Sequence changes in a minibinder against an anti-sigma factor antagonist

The target is an anti-sigma factor antagonist from unclassified Acidobacteriota.

Target sequence: MSLDIKSREERGVTVVVPRGRLTLDYGSRLHDEVKRVVEGGARRVLIDLSAVDYVDSHGLGQMVACQTTLRRHEGQLRFAGLNEKVHRLMEMTSIPRILQFDSDLPTGLSKLAGTA

Starting binder sequence: DKDFLNFNEKMSLEEFRKLYKEQEEFTKKQGLEDPMAVLKIVKEVLESDKLSDKEKKRKFLFYKGVYKGAILNLFN

Modelled complex:
Amino acid sequence: MSLDIKSREERGVTVVVPRGRLTLDYGSRLHDEVKRVVEGGARRVLIDLSAVDYVDSHGLGQMVACQTTLRRHEGQLRFAGLNEKVHRLMEMTSIPRILQFDSDLPTGLSKLAGTA
Amino acid sequence: DKDFLNFNEKMSLEEFRKLYKEQEEFTKKQGLEDPMAVLKIVKEVLESDKLSDKEKKRKFLFYKGVYKGAILNLFN
């Protein structure tokens, strides 16, 4: 298994797209990409999880770290595209108390683009 | 060393509570709101009257992993 992360711009929102597995084995690659786009000026970030097959506790921690980064720069972070397995993990773990999840990418994108 | 970040599953719940308190104080001093929110979930697990000790250990280990992931890349 591998992890690939790409980013794009859409309607003033930076969409970060990890593909593969968000686990301890890949260090902090998601958070590093978010830091990179924020250093480049991004302040409205959407993480599209639709190509993520699996998330362990470290991966969830990276997602929380991404929120800290955006909070420090007075930006906004949302997550979307959860598959059924990851969605159940979020509900069972109380992580939605900390992070903002949307049911699909268009919804998350509209909320972030509409905040200008 | 047996700090919160290097905890292993053979530790007692009493050792977990001590490590939690130390990490809570550190996180408050750093002003880290989101890692602190993870620690609040850990506190709820440790204080639950509905979870067995085995379930507390499993959940503690999970949220320790979340906290570790949330904190380690903030200081380098």
């Amino acid at each position: 298994m591998s992890l690939d992360i790409k980013s794009r711009e859409e309607r003033g929102v930076t969409v970060v797209v990890p593909r593969g597995r968000l686990t301890l084995d890949y260090g902090s690659r998601l958070h590093d990409e978010v830091k990179r786009v924020v250093e480049g000026g991004a302040r409205r970030v959407l993480i599209d999880l639709s190509a993520v097959d699996y998330v362990d506790s470290h991966g969830l921690g990276q997602m929380v770290a991404c929120q800290t980064t955006l909070r420090r720069h007075e930006g906004q972070l949302r997550f979307a595209g959860l598959n059924e397995k990851v969605h159940r993990l979020m509900e069972m773990t109380s992580i939605p108390r900390i992070l903002q999840f949307d049911s699909d990418l268009p919804t998350g994108l509209s909320k972030l683009a509409g905040t200008a | 060393d047996k700090d919160f970040l290097n905890f292993n599953e053979k530790m007692s719940l009493e050792e977990f509570r001590k490590l939690y308190k130390e990490q809570e104080e550190f996180t408050k001093k750093q002003g880290l709101e989101d890692p602190m929110a993870v620690l609040k979930i850990v506190k709820e697990v440790l204080e639950s009257d509905k979870l067995s000790d085995k379930e507390k250990k499993r959940k503690f280990l999970f949220y320790k992993g979340v906290y570790k992931g949330a904190i380690l890349n903030l200081f380098n």

All structures and binding changes described here are computed predictions, not experimental observations.

1. The variant with D1S, E33K and V42I is predicted to bind better than the starting design and becomes the current lead. Binder position 33, in helix 2, still rests against target Arg71 but gives up its salt bridge, while positions 1 and 42 make no lasting contact. The binder's Ile41 now reaches target Ile98, and its Tyr63 and Val66 reach target Ile95, although its Asn73 loses hydrogen bonds to target His31, Asp32 and Lys35. The added nonpolar packing may outweigh the polar losses, but no single change can be credited.

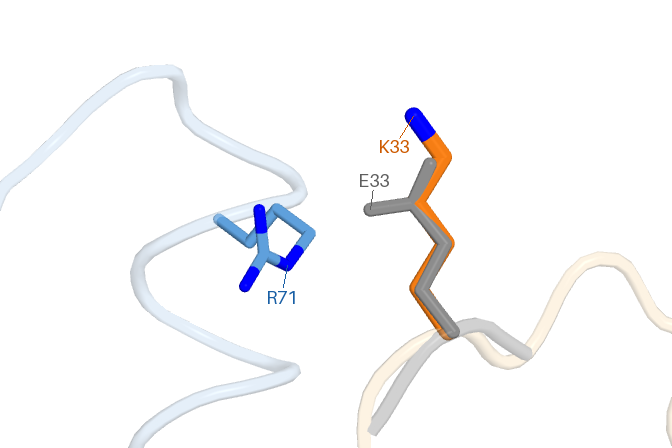
E33K beside target Arg71, with the old side chain in gray, the new one in orange and the target residue in blue. Throughout, dashed lines are the polar contacts of just the one model drawn; the discussion ignores those that don't recur across predictions.

2. Together, K33E, V38I and I41E are predicted to weaken binding greatly. In binder helix 2, Glu33 only grazes target Arg71, and Ile38 keeps target Val64 but loses Ile98. Glu41 also leaves target Ile98, while adding a hydrogen bond to target Ser94. The binder's contacts with target Ile95 and its Glu44 salt bridge to target Arg97 disappear. A carboxylate is plausibly a poor replacement for isoleucine beside this nonpolar patch.

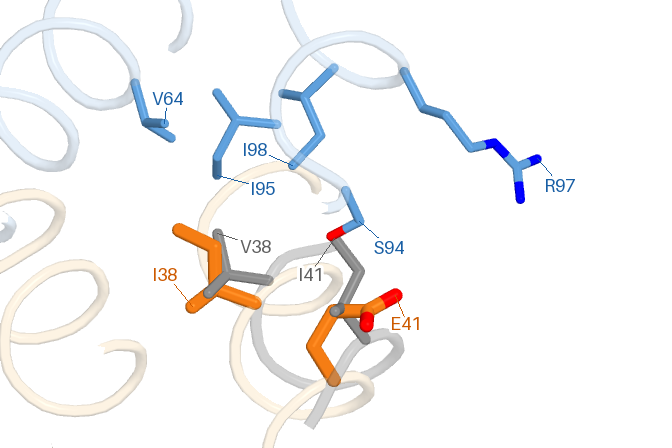
I41E and V38I with target Val64, Ser94, Ile95, Arg97 and Ile98.

3. With E44W and N73H, the binder is predicted to bind worse than the current lead. Binder Trp44 cannot replace the glutamate's salt bridge to target Arg97 and finds no stable partner. In binder helix 3, Asn73 lies against target Ser28, His31, Gln62 and Ala65, whereas His73 retains only His31, without the backbone hydrogen bond. Either loss could explain the result.

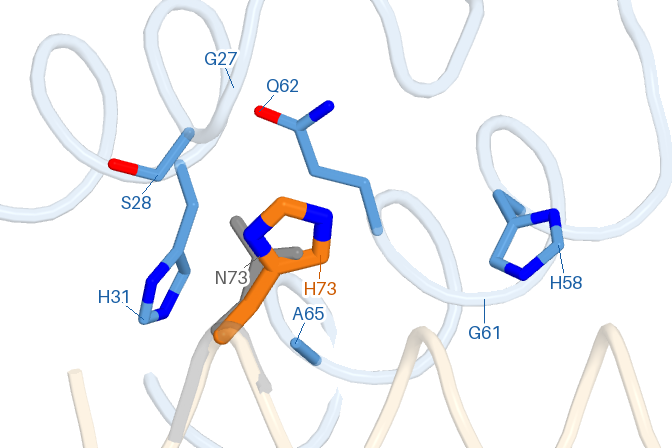
N73H among target Ser28, His31, Gln62 and Ala65.

4. The combination of K68R, G69P and A70M in helix 3 is predicted to be very harmful. Binder Arg68 loses the lysine's marginal contact with target His58, and Pro69 presses on target His58 and Gly61, which glycine only skims. Met70 still meets target Gly61 and Val64 but lacks the alanine's backbone hydrogen bond to Gly61, and binder Val38 loses target Val64 and Ile98. Proline may distort the helix, and methionine may be too large where the backbones approach so closely.

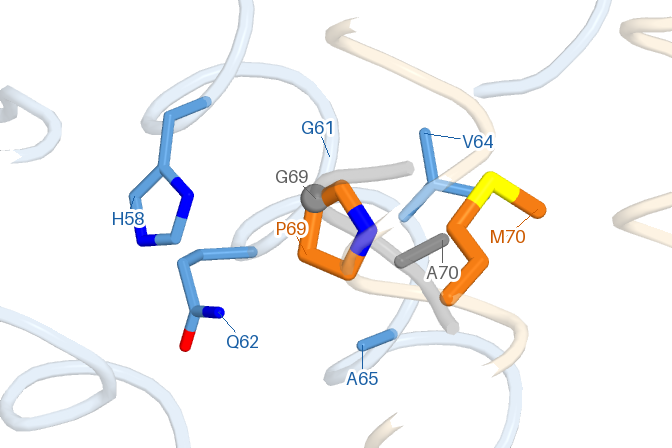
A70M and G69P opposite target His58, Gly61, Gln62, Val64 and Ala65.

5. A variant carrying D34Q and A37F is predicted to bind much worse. Binder Asp34 hydrogen-bonds to target Gln67 and Thr68 and forms a salt bridge with Arg71; of these bonds, neutral Gln34 keeps only the one to Thr68. Binder Phe37 meets target Ile98 as alanine does, but Val38 loses target Val64 and Ile98, and Lys33 leaves target Arg71. The missing charge, the bulky ring or both may unseat helix 2.

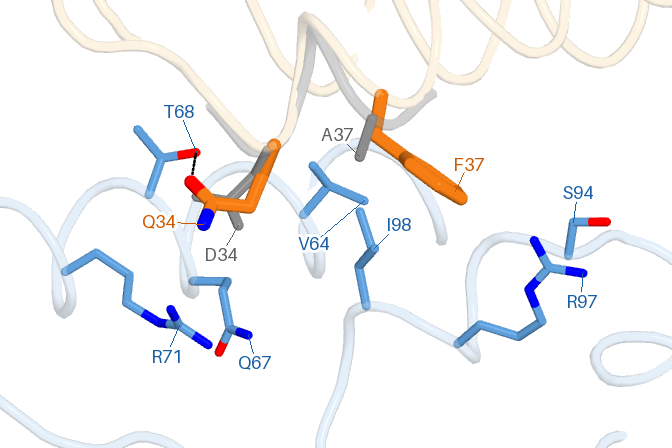
D34Q and A37F with target Val64, Gln67, Thr68, Arg71 and Ile98.

6. On its own, K68Q is predicted to be harmless but no help, so the current lead stands. Both side chains at this binder position only brush target His58, which suggests that the positive charge matters little.

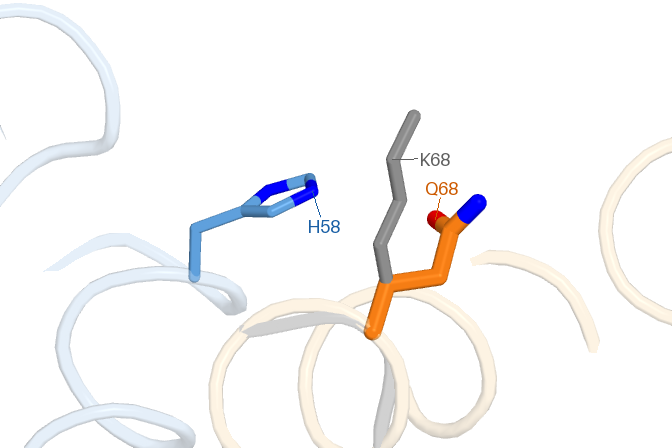
K68Q next to target His58.

7. The single change K64G is predicted to strengthen binding and is carried forward. Neither lysine nor glycine at this position in binder helix 3 holds a contact with the target, so the contacts do not explain the gain. Glycine usually destabilizes a helix, but removing the long side chain might let the binder's helices settle differently.

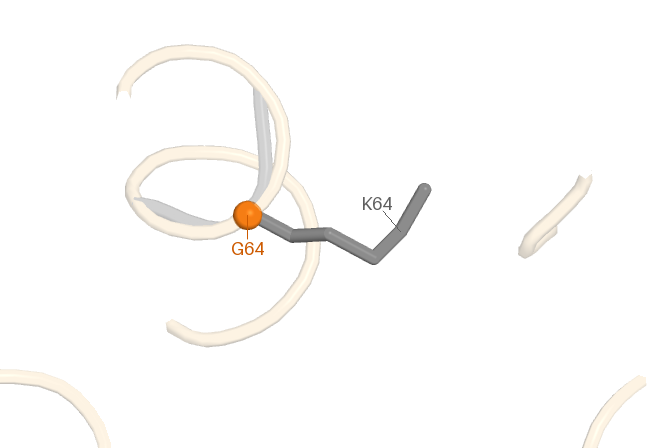
K64G, with no target residue near enough to draw.

8. Combining K2L, D49K and L61M leaves predicted binding about the same, and the changes are not kept. Binder positions 2 and 49 lie in loops and position 61 in helix 3, and none engages the target before or after.

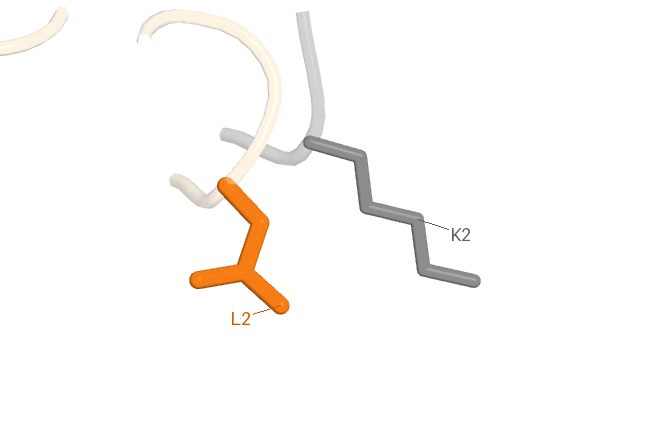
K2L, with no target residue in drawing range.

9. The charge reversal E24K is predicted to have no clear effect and is set aside. This position in binder helix 1 has no persistent target partner with either charge, consistent with the tolerance.

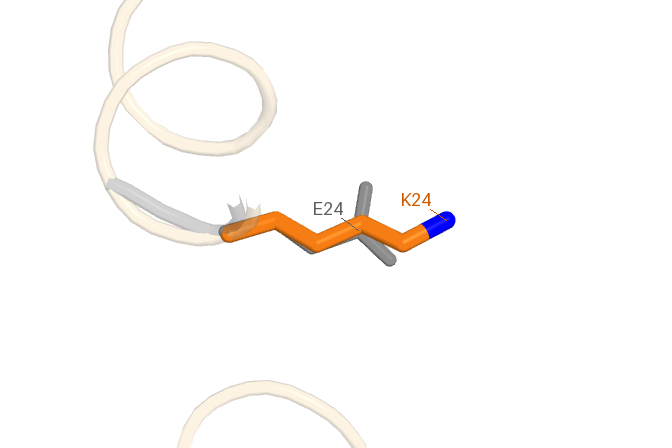
E24K, without any target residue close enough to show.

10. The changes R17K, V66I and G69S are together predicted to be harmless, without displacing the current lead. Binder position 17 in helix 1 stays out of contact, and Ile66 covers target Ser57, Leu60 and Ile95 just as valine does. Binder Ser69 fits against target His58 and Gly61 and hydrogen-bonds to the His58 backbone, but Phe62 loses target Leu89 and Asn73 loses target Ser28. These modest substitutions appear to fit, with gains and losses perhaps cancelling.

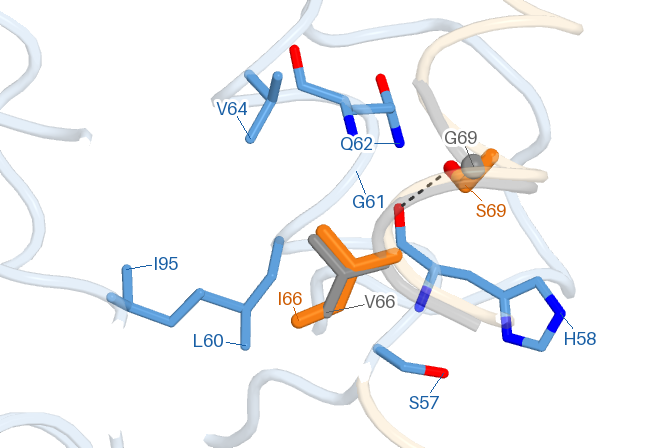
V66I and G69S with target Ser57, His58, Leu60, Gly61 and Ile95.

11. Pairing K2L with D49K is predicted to be helpful, and this variant becomes the current lead. Neither binder loop position gains a target contact, so the interface offers no explanation. The comparison with variant 8 suggests that L61M offsets the pair's benefit, again for no visible reason.

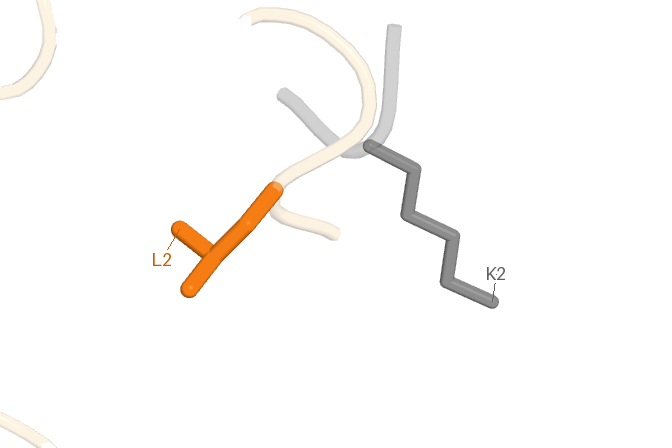
K2L, with no target residue near enough to appear.

12. The variant with K33E, K40E and L61F is predicted to bind worse. Binder Glu33 restores the salt bridge to target Arg71, while Glu40 loses the lysine's faint contact with target Arg97 and position 61 remains unengaged. Binder Tyr63 gains target Thr93, but Asn76 loses its hydrogen bond to target Ser28. The cause is unclear, though the restored salt bridge is evidently not enough to compensate.

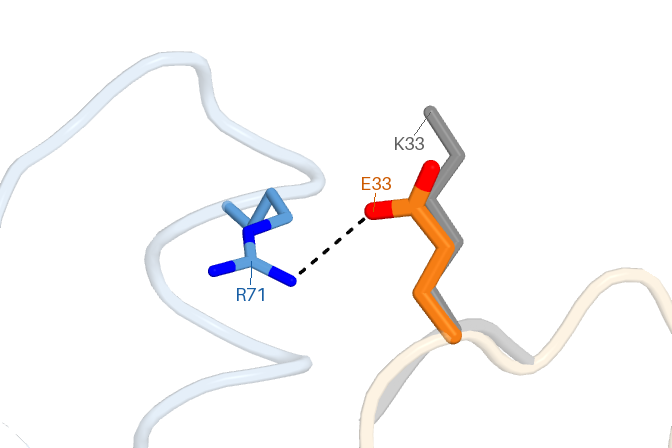
K33E beside target Arg71.

13. Introducing I41T, F62L and L74S is predicted to weaken binding severely. The variant cannot be placed reliably on the target, so its contacts are unknown. In the current lead, binder Ile41 meets target Ser94 and Ile98, Phe62 spans target Ser57, Leu60, Leu89 and Thr93, and Leu74 rests on target Ala65 and Thr68. Shrinking all three, and making two polar, probably removes too much hydrophobic surface.

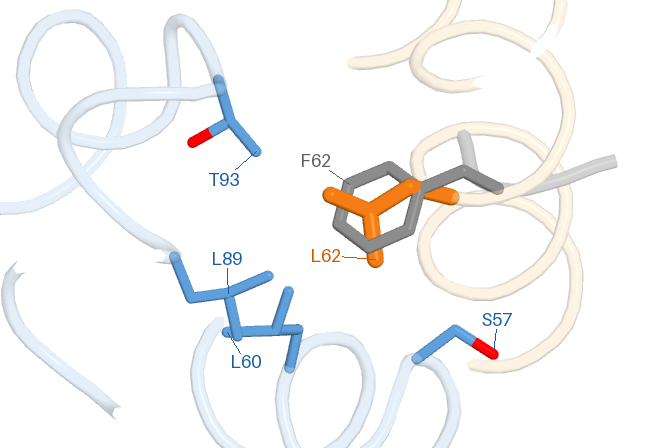
F62L with target Ser57, Leu60, Leu89 and Thr93.

14. Made together, D34E, A37M and G65A are predicted to be harmful. Binder Glu34 keeps the bonds to target Thr68 and Arg71 and reaches Ile98, but loses the hydrogen bond to Gln67. Binder Met37 stays on target Ile98, and Ala65, like the glycine, only skims target Ser57 and His58. In binder helix 3, Phe62 loses target Leu89, while Tyr63 and Val66 lose target Ile95. The larger side chains may shift the binder off this hydrophobic patch.

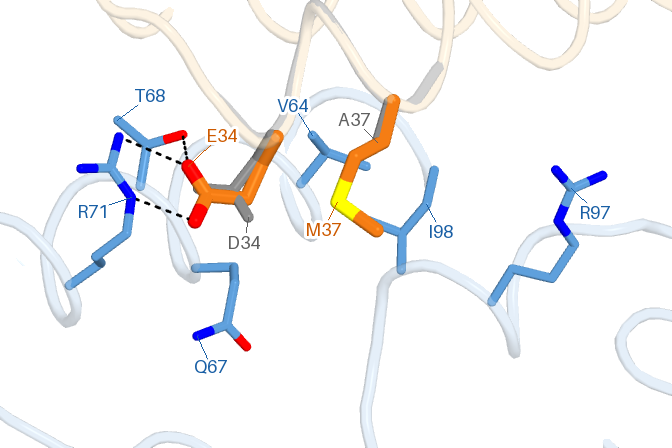
D34E and A37M with target Gln67, Thr68, Arg71 and Ile98.

15. With K10D and G64K, the design is predicted to bind far worse. Neither the binder's loop position 10 nor its position 64 contacts the target steadily in either form. Binder Asn73 regains hydrogen bonds to target His31 and Asp32, yet Val38, Phe62 and Tyr63 lose target Ile98, Leu89 and Ile95, respectively. An indirect cost of Lys64 would agree with variant 7, although K10D may contribute.

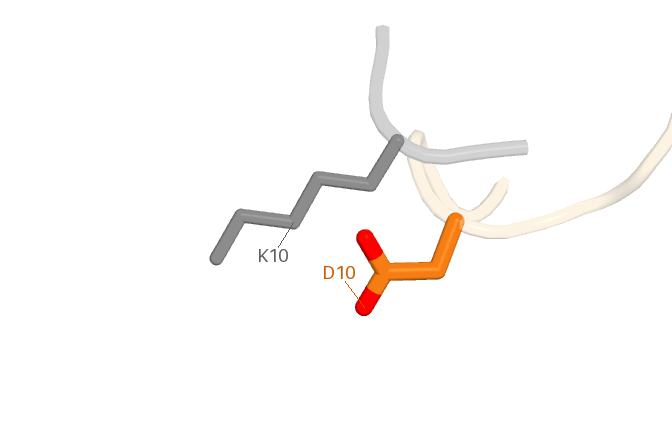
K10D, with no target residue within drawing distance.

16. The pair D34E and L74Y is predicted to be strongly harmful. Binder Glu34 again trades the hydrogen bond to target Gln67 for broader packing. Binder Tyr74 keeps target Thr68, leaves Ala65, reaches His31 and hydrogen-bonds to Thr69. Despite further new backbone hydrogen bonds, binder Val38 loses target Ile98, and Tyr63 and Val66 lose target Ile95. Extra polar contacts again seem a poor exchange for this nonpolar packing.

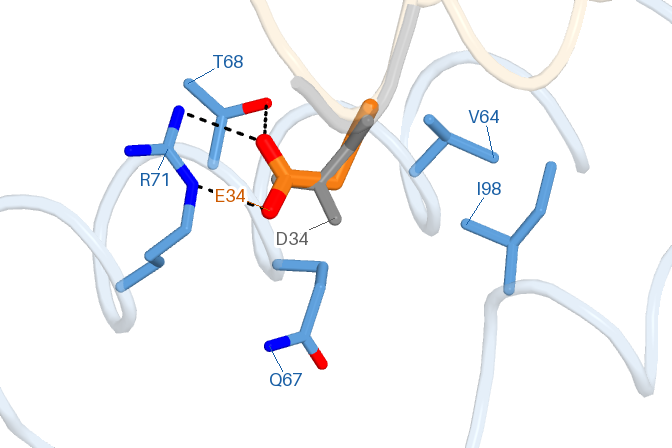
D34E with target Val64, Gln67, Thr68, Arg71 and Ile98.

17. A variant combining I41Y, G65T and V66S is predicted to bind much worse. Its modelled position is too uncertain for contacts to be assigned. Tyrosine may overfill the space binder Ile41 occupies by target Ser94 and Ile98, and threonine may crowd target Ser57 and His58. Serine offers little to target Leu60 and Ile95, which binder Val66 covers in the current lead.

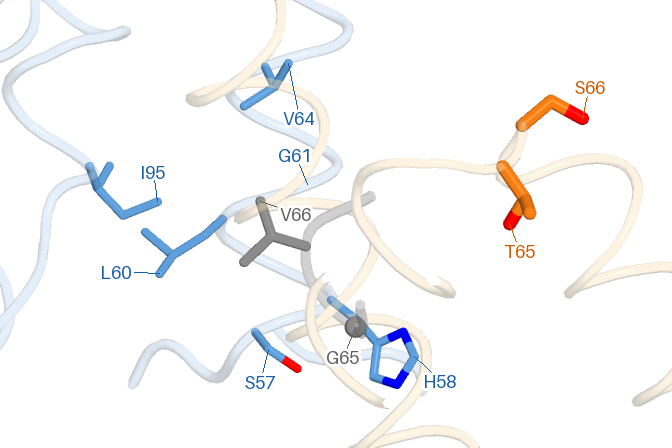
V66S and G65T, laid onto the current lead's pose, with target Ser57, His58, Leu60 and Ile95.

18. Jointly, L2K, E24K and G64K are predicted to weaken binding greatly. None of these binder positions holds a target contact before or after, and the new contacts, from binder Gln30 to target Arg72 and binder Pro35 to target Val64, do not explain the decline. Since E24K is neutral in variant 9, the reversals at positions 2 and 64 are the likelier causes.

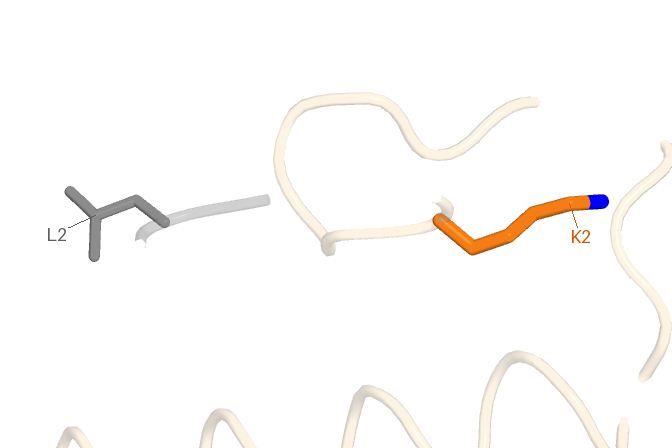
L2K, with the old binder laid onto the new pose and no target residue close enough to draw.

The best design overall is variant 11, which carries D1S, K2L, E33K, V42I, D49K and K64G. It has a confidently modelled interface and is predicted to bind far better than the starting design.

Final binder sequence: SLDFLNFNEKMSLEEFRKLYKEQEEFTKKQGLKDPMAVLKIIKEVLESKKLSDKEKKRKFLFYGGVYKGAILNLFN

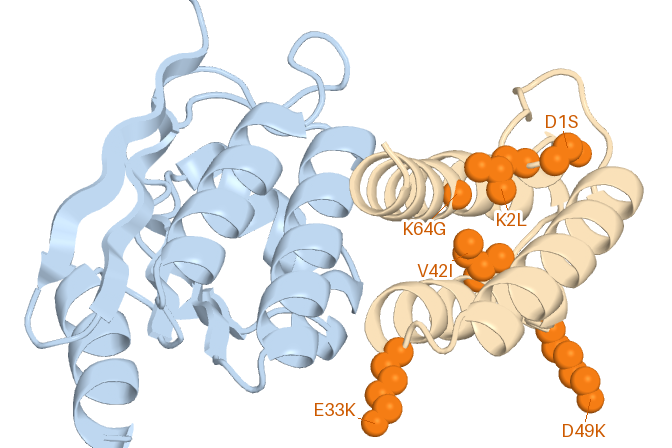
The final complex, with the target in pale blue, the binder in pale orange and side chains that differ from the start as orange spheres.

Against this target, the predictions favor a closely fitted hydrophobic face built from binder helices 2 and 3. Small or aliphatic side chains at Ala37, Val38 and Ile41 cover target Ile98, with Val38 also on Val64. Aromatic Phe62 covers target Leu60 and Leu89, while Tyr63 and valine or isoleucine at position 66 cover Ile95. Binder positions 65, 69 and 70 are best kept small near the target helix bearing Ser57 and Gly61, and leucine suits position 74 beside target Ala65 and Thr68.

Around this face, the favored polar residues are binder Asp34 for target Gln67, Thr68 and Arg71, Glu44 for target Arg97, and Asn73 near target His31. Binder position 33 needs no salt bridge. Away from the interface, Gly64 and the Leu2 and Lys49 pair are favored for reasons the contacts do not reveal. The predictions argue against lysine at binder position 64 and, more tentatively because the changes come in groups, against proline in helix 3, bulkier residues at 34, 37 or 70, and polar replacements at 41, 66 or 74.